Researcher: What surface does this nanobody cover on its target, a bacterial response regulatory domain-containing protein?
Target: METSPKSILIIDDEEAIVLLLTTIFGLYGYTSHSCTQPLHAFRMAEELKPDLIILDIAMPEKDGYEICVELKASPSTRNIPIIMLTALALNQDRRKGLEAGADGFVFKPFDPQVVMAEIGRLLS
Starting nanobody: EVQLVESGGGLVQAGGSLRLSCVASGIIVGINLLAWYRQPPGNERDWVATIFGEIIMYADSVKGRFTVSRDNAKNTLYLQMNSLEPEDTATYYCWDLKGNIWGQGTLVTVSS

Co-folded model of the target and the binder:
Amino acid sequence: METSPKSILIIDDEEAIVLLLTTIFGLYGYTSHSCTQPLHAFRMAEELKPDLIILDIAMPEKDGYEICVELKASPSTRNIPIIMLTALALNQDRRKGLEAGADGFVFKPFDPQVVMAEIGRLLS
Amino acid sequence: EVQLVESGGGLVQAGGSLRLSCVASGIIVGINLLAWYRQPPGNERDWVATIFGEIIMYADSVKGRFTVSRDNAKNTLYLQMNSLEPEDTATYYCWDLKGNIWGQGTLVTVSS
Repeated sequence: METSPKSILIIDDEEAIVLLLTTIFGLYGYTSHSCTQPLHAFRMAEELKPDLIILDIAMPEKDGYEICVELKASPSTRNIPIIMLTALALNQDRRKGLEAGADGFVFKPFDPQVVMAEIGRLLS
Repeated sequence: EVQLVESGGGLVQAGGSLRLSCVASGIIVGINLLAWYRQPPGNERDWVATIFGEIIMYADSVKGRFTVSRDNAKNTLYLQMNSLEPEDTATYYCWDLKGNIWGQGTLVTVSS
């Protein structure tokens, strides 16, 4: 594996989800950072340059599709893999996410093993 | 060494209830992230619920019918299953994330 830990930025306005994901990622040896204010997400990604982004779709003020488009449009962040968190049984969210440039998807409420499998796929 | 042992499975009529137990050793149930999974006959394992501290998350298919709880003194995780349906028929497994350890499973059969 890599000699330094990979970092993950979690963009989700739900603090309980952020805490759960931070804990899971830490147990797998990742460093994580969180952004609970969607209007700040682009700047945080640009400053932190994480190895991967977990991005919630349904957030107040600015949804995950908008953030995904911004991240993929910028040369500084476009190469960062993005996994979107999407509501269960909404295949149209998957389609819109792919159009916005998302690299992977995890359904909410999420299975911890599915989250980790998707991260492993994108960071390998 | 981490070990997880499930029990409490059996045959139950649709609409009935069962409580499954997962007795743990080598970990502390109140601290570790634990989950319940189930494997219906001939199918892949499906996630049922996760517990970590005060955070509990349920799959949509069981939300409102199943409840996770724990007894720290007995180092035991529970799954209370109410309003059981034939589709809940499966072998139920307890899982520890940190060690990636599974129990041997306990079979639940729900008859119509």

Modeller: It covers a largely hydrophobic helical face, including the target's Leu19, Leu20, Thr23, Ile24, Leu27 and Tyr28, and the neighbouring stretch from Pro109 to Gln113. All structures and binding effects here are predicted, not measured. Numbering is sequential along each chain, rather than by an antibody scheme. Each trial is compared with the template, the best design so far.

Researcher: What do Leu33Phe in CDR1 and Leu97Asp in CDR3 do?

Modeller: The variant ranks far lower. In the template, binder Leu33 meets target Ile24, and binder Leu97 lies against target Ile24, Leu27 and Tyr28. The variant has no reliable pose. A charge on that greasy patch is probably costly, though the bulkier phenylalanine could contribute.

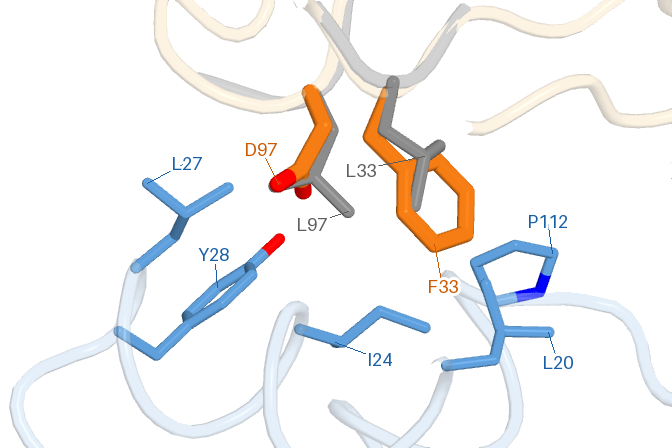
Leu97Asp and Leu33Phe overlaid on the template's pose near target Ile24, Leu27 and Tyr28, with old side chains gray, new ones orange and target residues blue. Dashes in these pictures mark polar contacts in a single prediction; the description keeps to bonds found in a majority of the models.

Researcher: And Leu97Val alone?

Modeller: The modelled interaction gets much weaker, and the pose is uncertain. Valine is hydrophobic but shorter and branched nearer the backbone, so leucine's shape seems to matter against target Ile24, Leu27 and Tyr28.

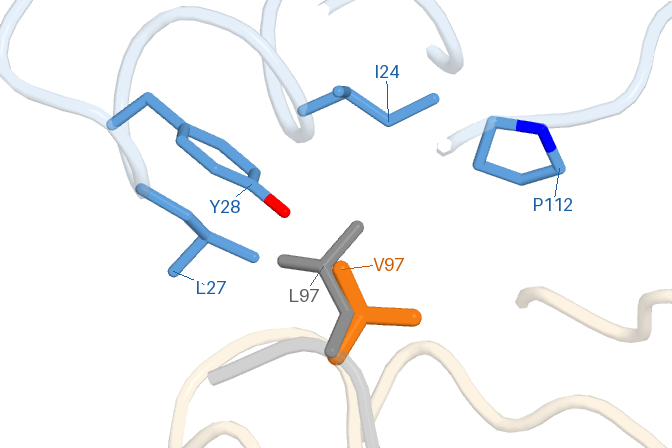
Leu97Val beside target Ile24, Leu27, Tyr28 and Pro112.

Researcher: What about Thr50Ile and Ile55Ser in CDR2?

Modeller: They are predicted to be strongly deleterious. Binder Thr50 grazes target Pro112, while binder Ile55 covers target Leu19 and Leu20. Serine would offer those leucines little hydrophobic surface, but with no dependable pose, the two effects cannot be separated.

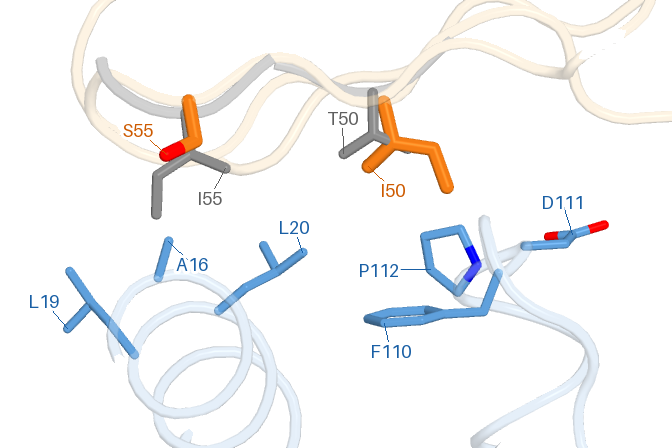
Ile55Ser and Thr50Ile overlaid on the template's pose near target Leu19, Leu20 and Pro112.

Researcher: How do Trp95Tyr and Leu97Gly in CDR3 fare?

Modeller: They are expected to hurt badly, and the nanobody cannot be placed with confidence. Tyrosine shrinks the ring that meets target Pro112 and Gln113, while glycine removes the side chain covering target Ile24, Leu27 and Tyr28. Either could cost packing.

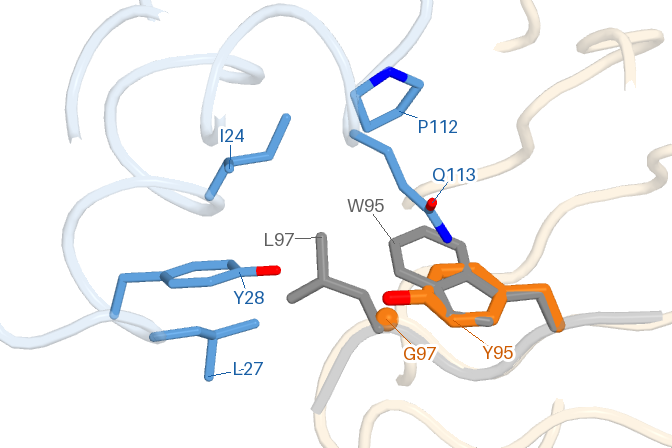
Leu97Gly and Trp95Tyr overlaid on the template's pose near target Ile24, Tyr28, Pro112 and Gln113.

Researcher: Suppose Ile55Leu comes with Asn100Ile in CDR3?

Modeller: That ranks lower, with an unreliable pose. Binder Asn100 has no lasting target contact in the template. Moving the branch in binder residue 55 may spoil its fit against target Leu19 and Leu20, though an effect on CDR3 is also possible.

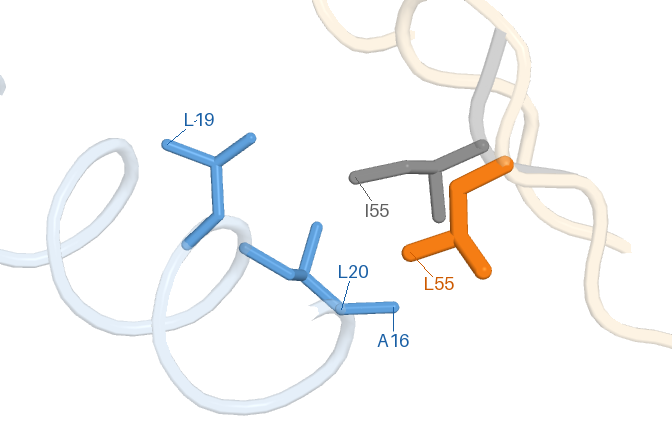
Ile55Leu beside target Ala16, Leu19 and Leu20.

Researcher: And Ile55Leu with Phe52Ser, also in CDR2?

Modeller: The modelled interaction gets weaker, again without a settled pose. Binder Phe52 rests against target Leu20 and Thr23, and a small, polar serine would probably leave them less covered. The leucine may share the cost.

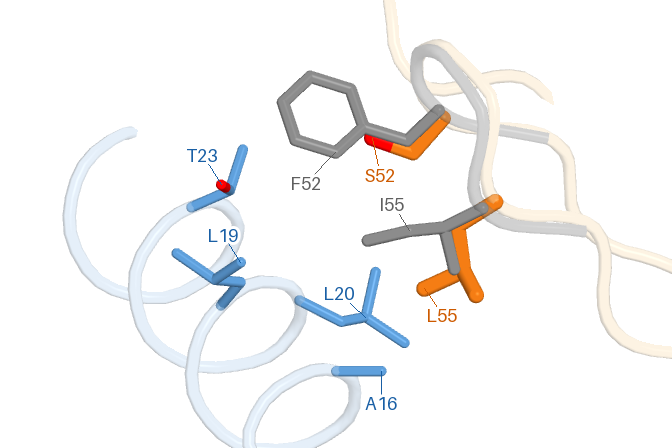
Ile55Leu and Phe52Ser beside target Leu19, Leu20 and Thr23.

Researcher: What happens with Ile55Val and Tyr58Met in CDR2?

Modeller: The pair is predicted to be neutral, so the template stays. Valine gives up target Leu19 and Leu20 and only brushes Ala16. Binder Met58 skims target Pro109 as the tyrosine does, while binder Met57 loses that proline. The contacts do not explain why these losses are tolerated.

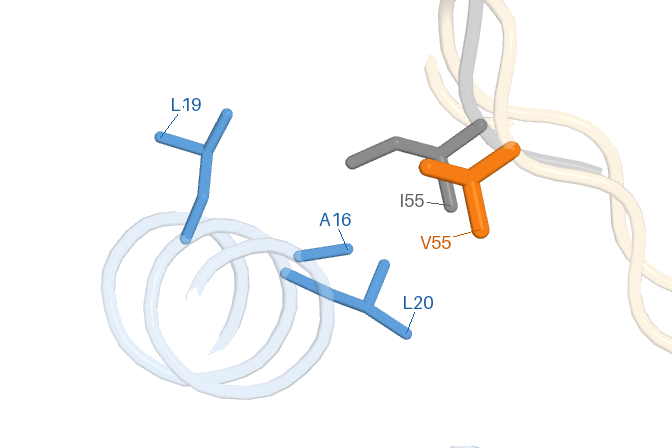
Ile55Val beside target Ala16, Leu19 and Leu20.

Researcher: How about Leu97Tyr with Lys98Ser in CDR3?

Modeller: This ranks far lower and yields no trustworthy pose. Both original side chains contact target Leu27. A rigid ring may fit poorly where leucine sits, although serine's part is unresolved.

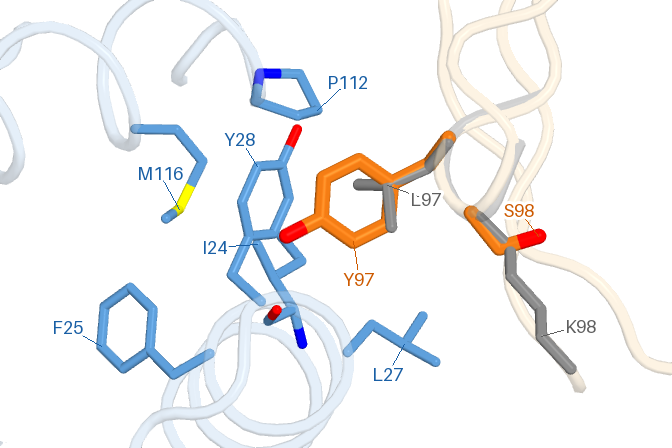
Leu97Tyr and Lys98Ser overlaid on the template's pose near target Ile24, Leu27 and Tyr28.

Researcher: What comes of Leu33Val with Met57Gln in CDR2?

Modeller: They are expected to help, and both enter the template. Valine trades target Ile24 for light contact with Thr23 and Leu27. Glutamine keeps methionine's contact with target Leu20 but releases Pro109 and Phe110, and binder Thr50 now settles against target Pro112. The surfaces may seat together better, but neither substitution can be credited alone.

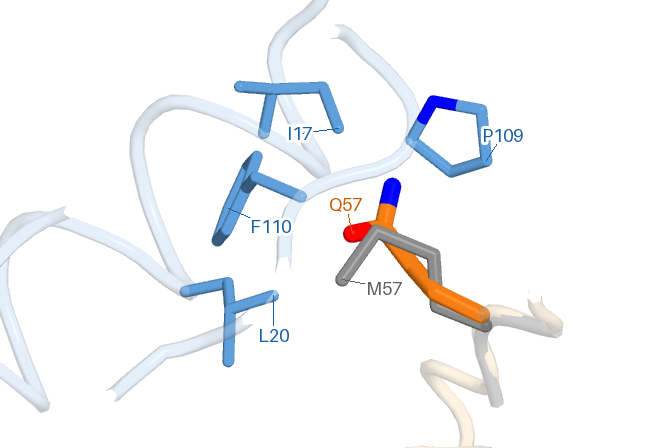
Met57Gln beside target Leu20, Pro109 and Phe110.

Researcher: From there, what do Ile55Leu and Gln57Ala do?

Modeller: They rank lower. The template's Ile55 now reaches target Ala16, Leu19 and Leu20, whereas leucine keeps only Ala16. Alanine loses glutamine's contact with target Leu20, and binder Asp60 leaves target Pro109. Uncovering the target's leucines plausibly explains the drop.

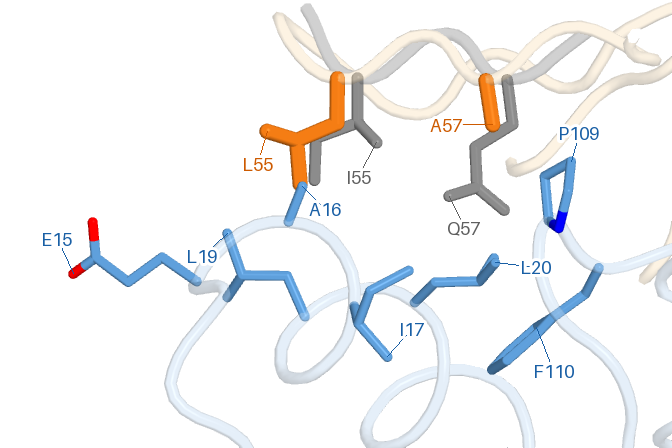
Ile55Leu and Gln57Ala beside target Ala16, Leu19 and Leu20.

Researcher: And Thr50Ser with Asn100Ser?

Modeller: The modelled interaction gets much weaker, leaving the pose in doubt. Serine lacks the methyl group of binder Thr50, which may matter against target Pro112. Binder Asn100 has no regular target contact, but could support its loop.

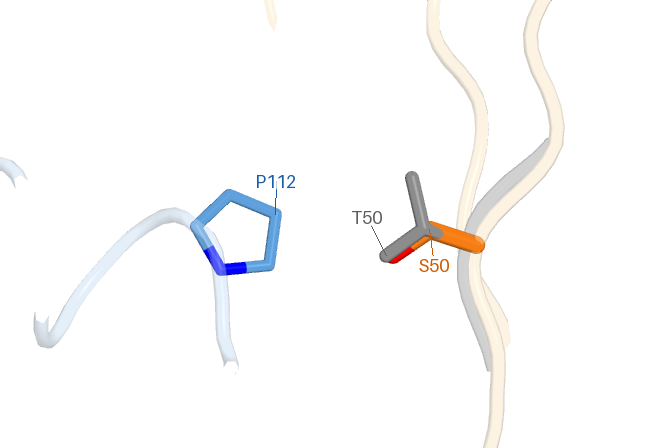
Thr50Ser beside target Pro112.

Researcher: What does Lys98Leu do by itself?

Modeller: It is predicted to be strongly deleterious. Leucine contacts target Leu27 just as lysine does, so the contacts do not account for this. A hydrophobic neighbour is no guarantee that a greasier side chain suits.

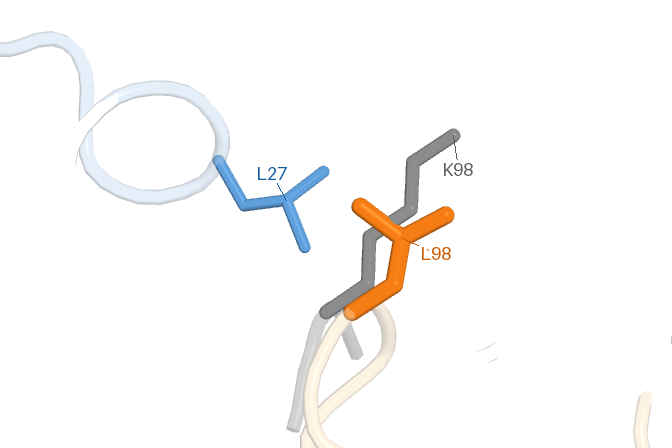
Lys98Leu beside target Leu27.

Researcher: And Phe52Leu?

Modeller: It ranks higher and is carried forward. Leucine keeps the ring's contacts with target Leu20 and Thr23, while binder Val33 gains packing against target Ile24 and Leu27. A smaller side chain that stays hydrophobic may let the neighbouring loop close in.

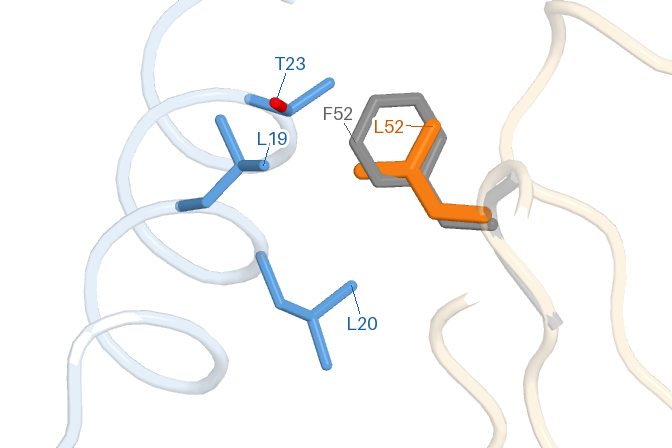
Phe52Leu beside target Leu19, Leu20 and Thr23.

Researcher: How do Ile31Lys in CDR1 and Lys98Gly fare?

Modeller: The modelled interaction gets stronger, and the template takes both. Binder residue 31 has no sustained target contact before or after. Glycine only grazes target Leu27, which the old lysine lies against, but binder Leu97 gains target Pro112. Glycine may let CDR3 adjust, though Lys31 could contribute indirectly.

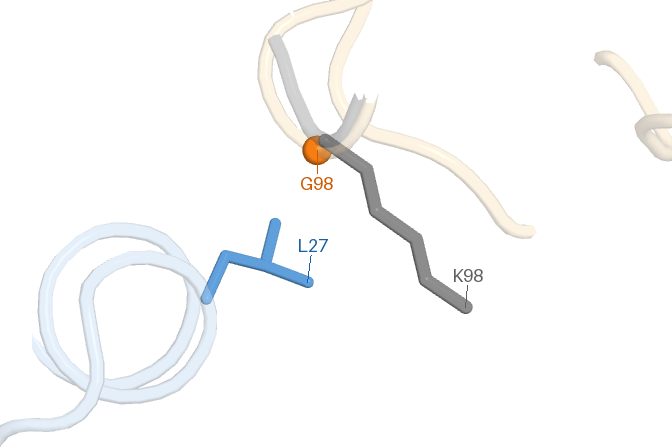
Lys98Gly beside target Leu27.

Researcher: What about Ile55Thr?

Modeller: It is expected to hurt. Threonine loses target Leu19 and Leu20 and hardly reaches Ala16, while binder Trp102 parts from target Gln113. Valine has a similar shape and is tolerated in its earlier pairing, so the hydroxyl may be what suits this hydrophobic patch poorly.

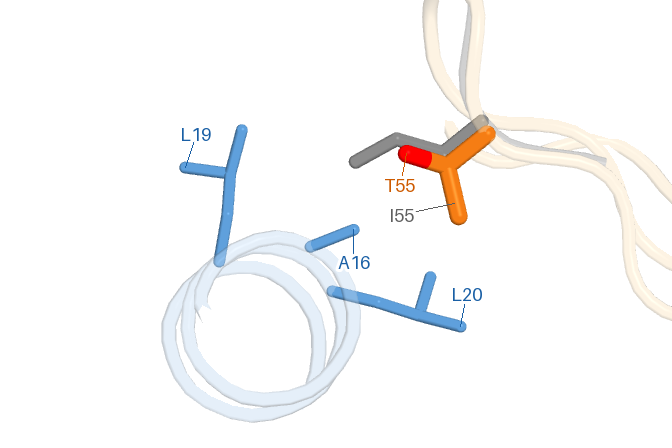
Ile55Thr beside target Ala16, Leu19 and Leu20.

Researcher: And Ile55Leu with Leu97Trp?

Modeller: The variant ranks far lower. Binder Leu55 keeps target Ala16 and Leu20 but loses Leu19. Tryptophan drops target Leu27 while adding Gln113 and Met116, and binder Tyr37 gains a hydrogen bond to target Gln113. However, binder Val33 loses target Leu27, and binder Trp47 and Thr50 lose target Pro112. The large ring may gain its contacts by displacing its neighbours.

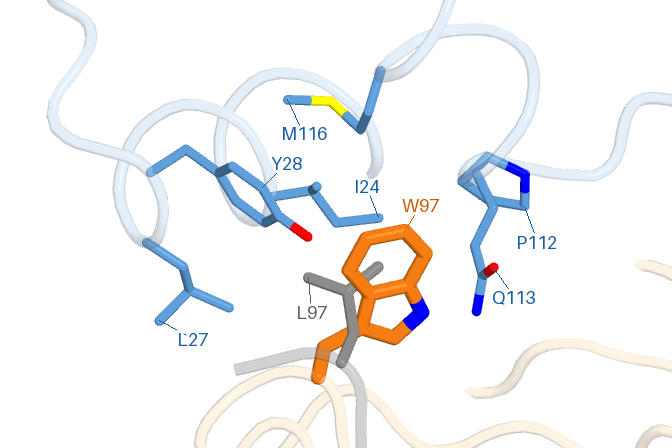
Leu97Trp beside target Ile24, Leu27, Tyr28, Pro112, Gln113 and Met116.

Researcher: What do Tyr58Ile and Trp95Lys do?

Modeller: They are predicted to be strongly deleterious. Isoleucine loses tyrosine's faint contact with target Pro109. Lysine exchanges tryptophan's packing against target Gln113 for a salt bridge with target Glu14. Binder Leu97 also loses target Leu27 and Tyr28, and binder Trp102 loses target Gln113. The nanobody seems to shift, with the charge pair failing to repay the lost packing.

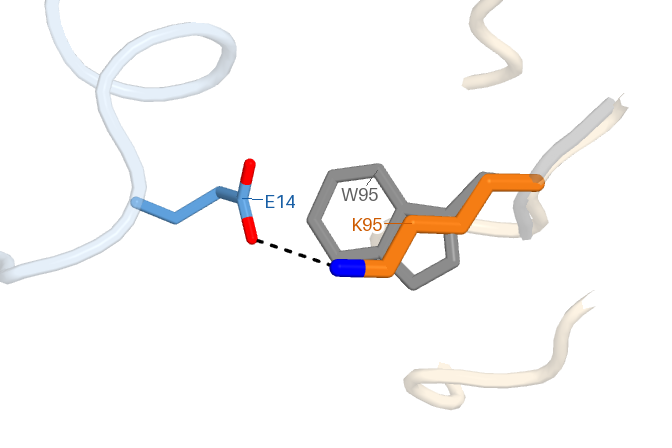
Trp95Lys beside target Glu14, with the template overlaid on the new pose.

Researcher: Which design is best overall?

Modeller: The one carrying Ile31Lys, Leu33Val, Phe52Leu, Met57Gln and Lys98Gly. It ranks far higher than the start, and its predicted interface is confident.
Final nanobody: EVQLVESGGGLVQAGGSLRLSCVASGIIVGKNVLAWYRQPPGNERDWVATILGEIIQYADSVKGRFTVSRDNAKNTLYLQMNSLEPEDTATYYCWDLGGNIWGQGTLVTVSS

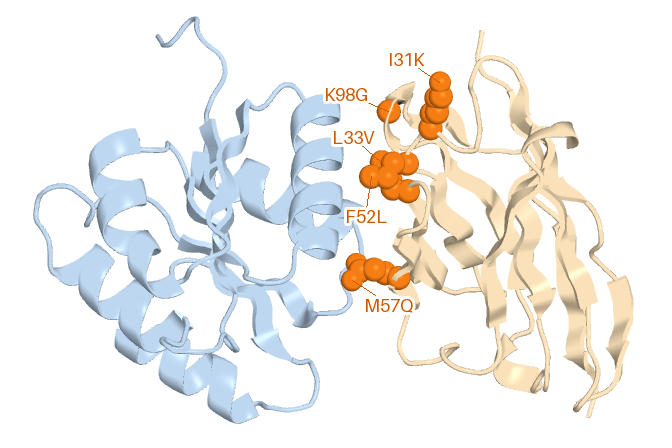
The whole final complex, with the target pale blue, the binder pale orange and side chains that differ from the start as orange spheres.

Researcher: So what does this target want from a binder?

Modeller: The predictions favor medium-sized aliphatic side chains on its helical face. Binder Leu97 covers target Ile24, Leu27, Tyr28 and Pro112, with binder Val33 alongside. Binder Leu52, Ile55 and Gln57 gather around target Leu20.

On the stretch from target Pro109 to Gln113, they favor keeping the aromatics: binder Trp47 spans target Pro109 to Pro112, binder Trp95 and Trp102 meet target Gln113, and binder Tyr37 hydrogen-bonds to target Asp111. Binder Thr50 and Asp60 add contacts with the target's prolines. Of these, Tyr37, Trp47, Asp60 and Trp102 are never varied, so their value is inferred from contacts.

In the binder, the predictions argue against replacing Leu97, making residue 55 polar or putting leucine at 98, and, from paired substitutions only, against changing Thr50 or Trp95. They favor a close hydrophobic fit over extra bulk or a new polar bond that comes at the expense of packing.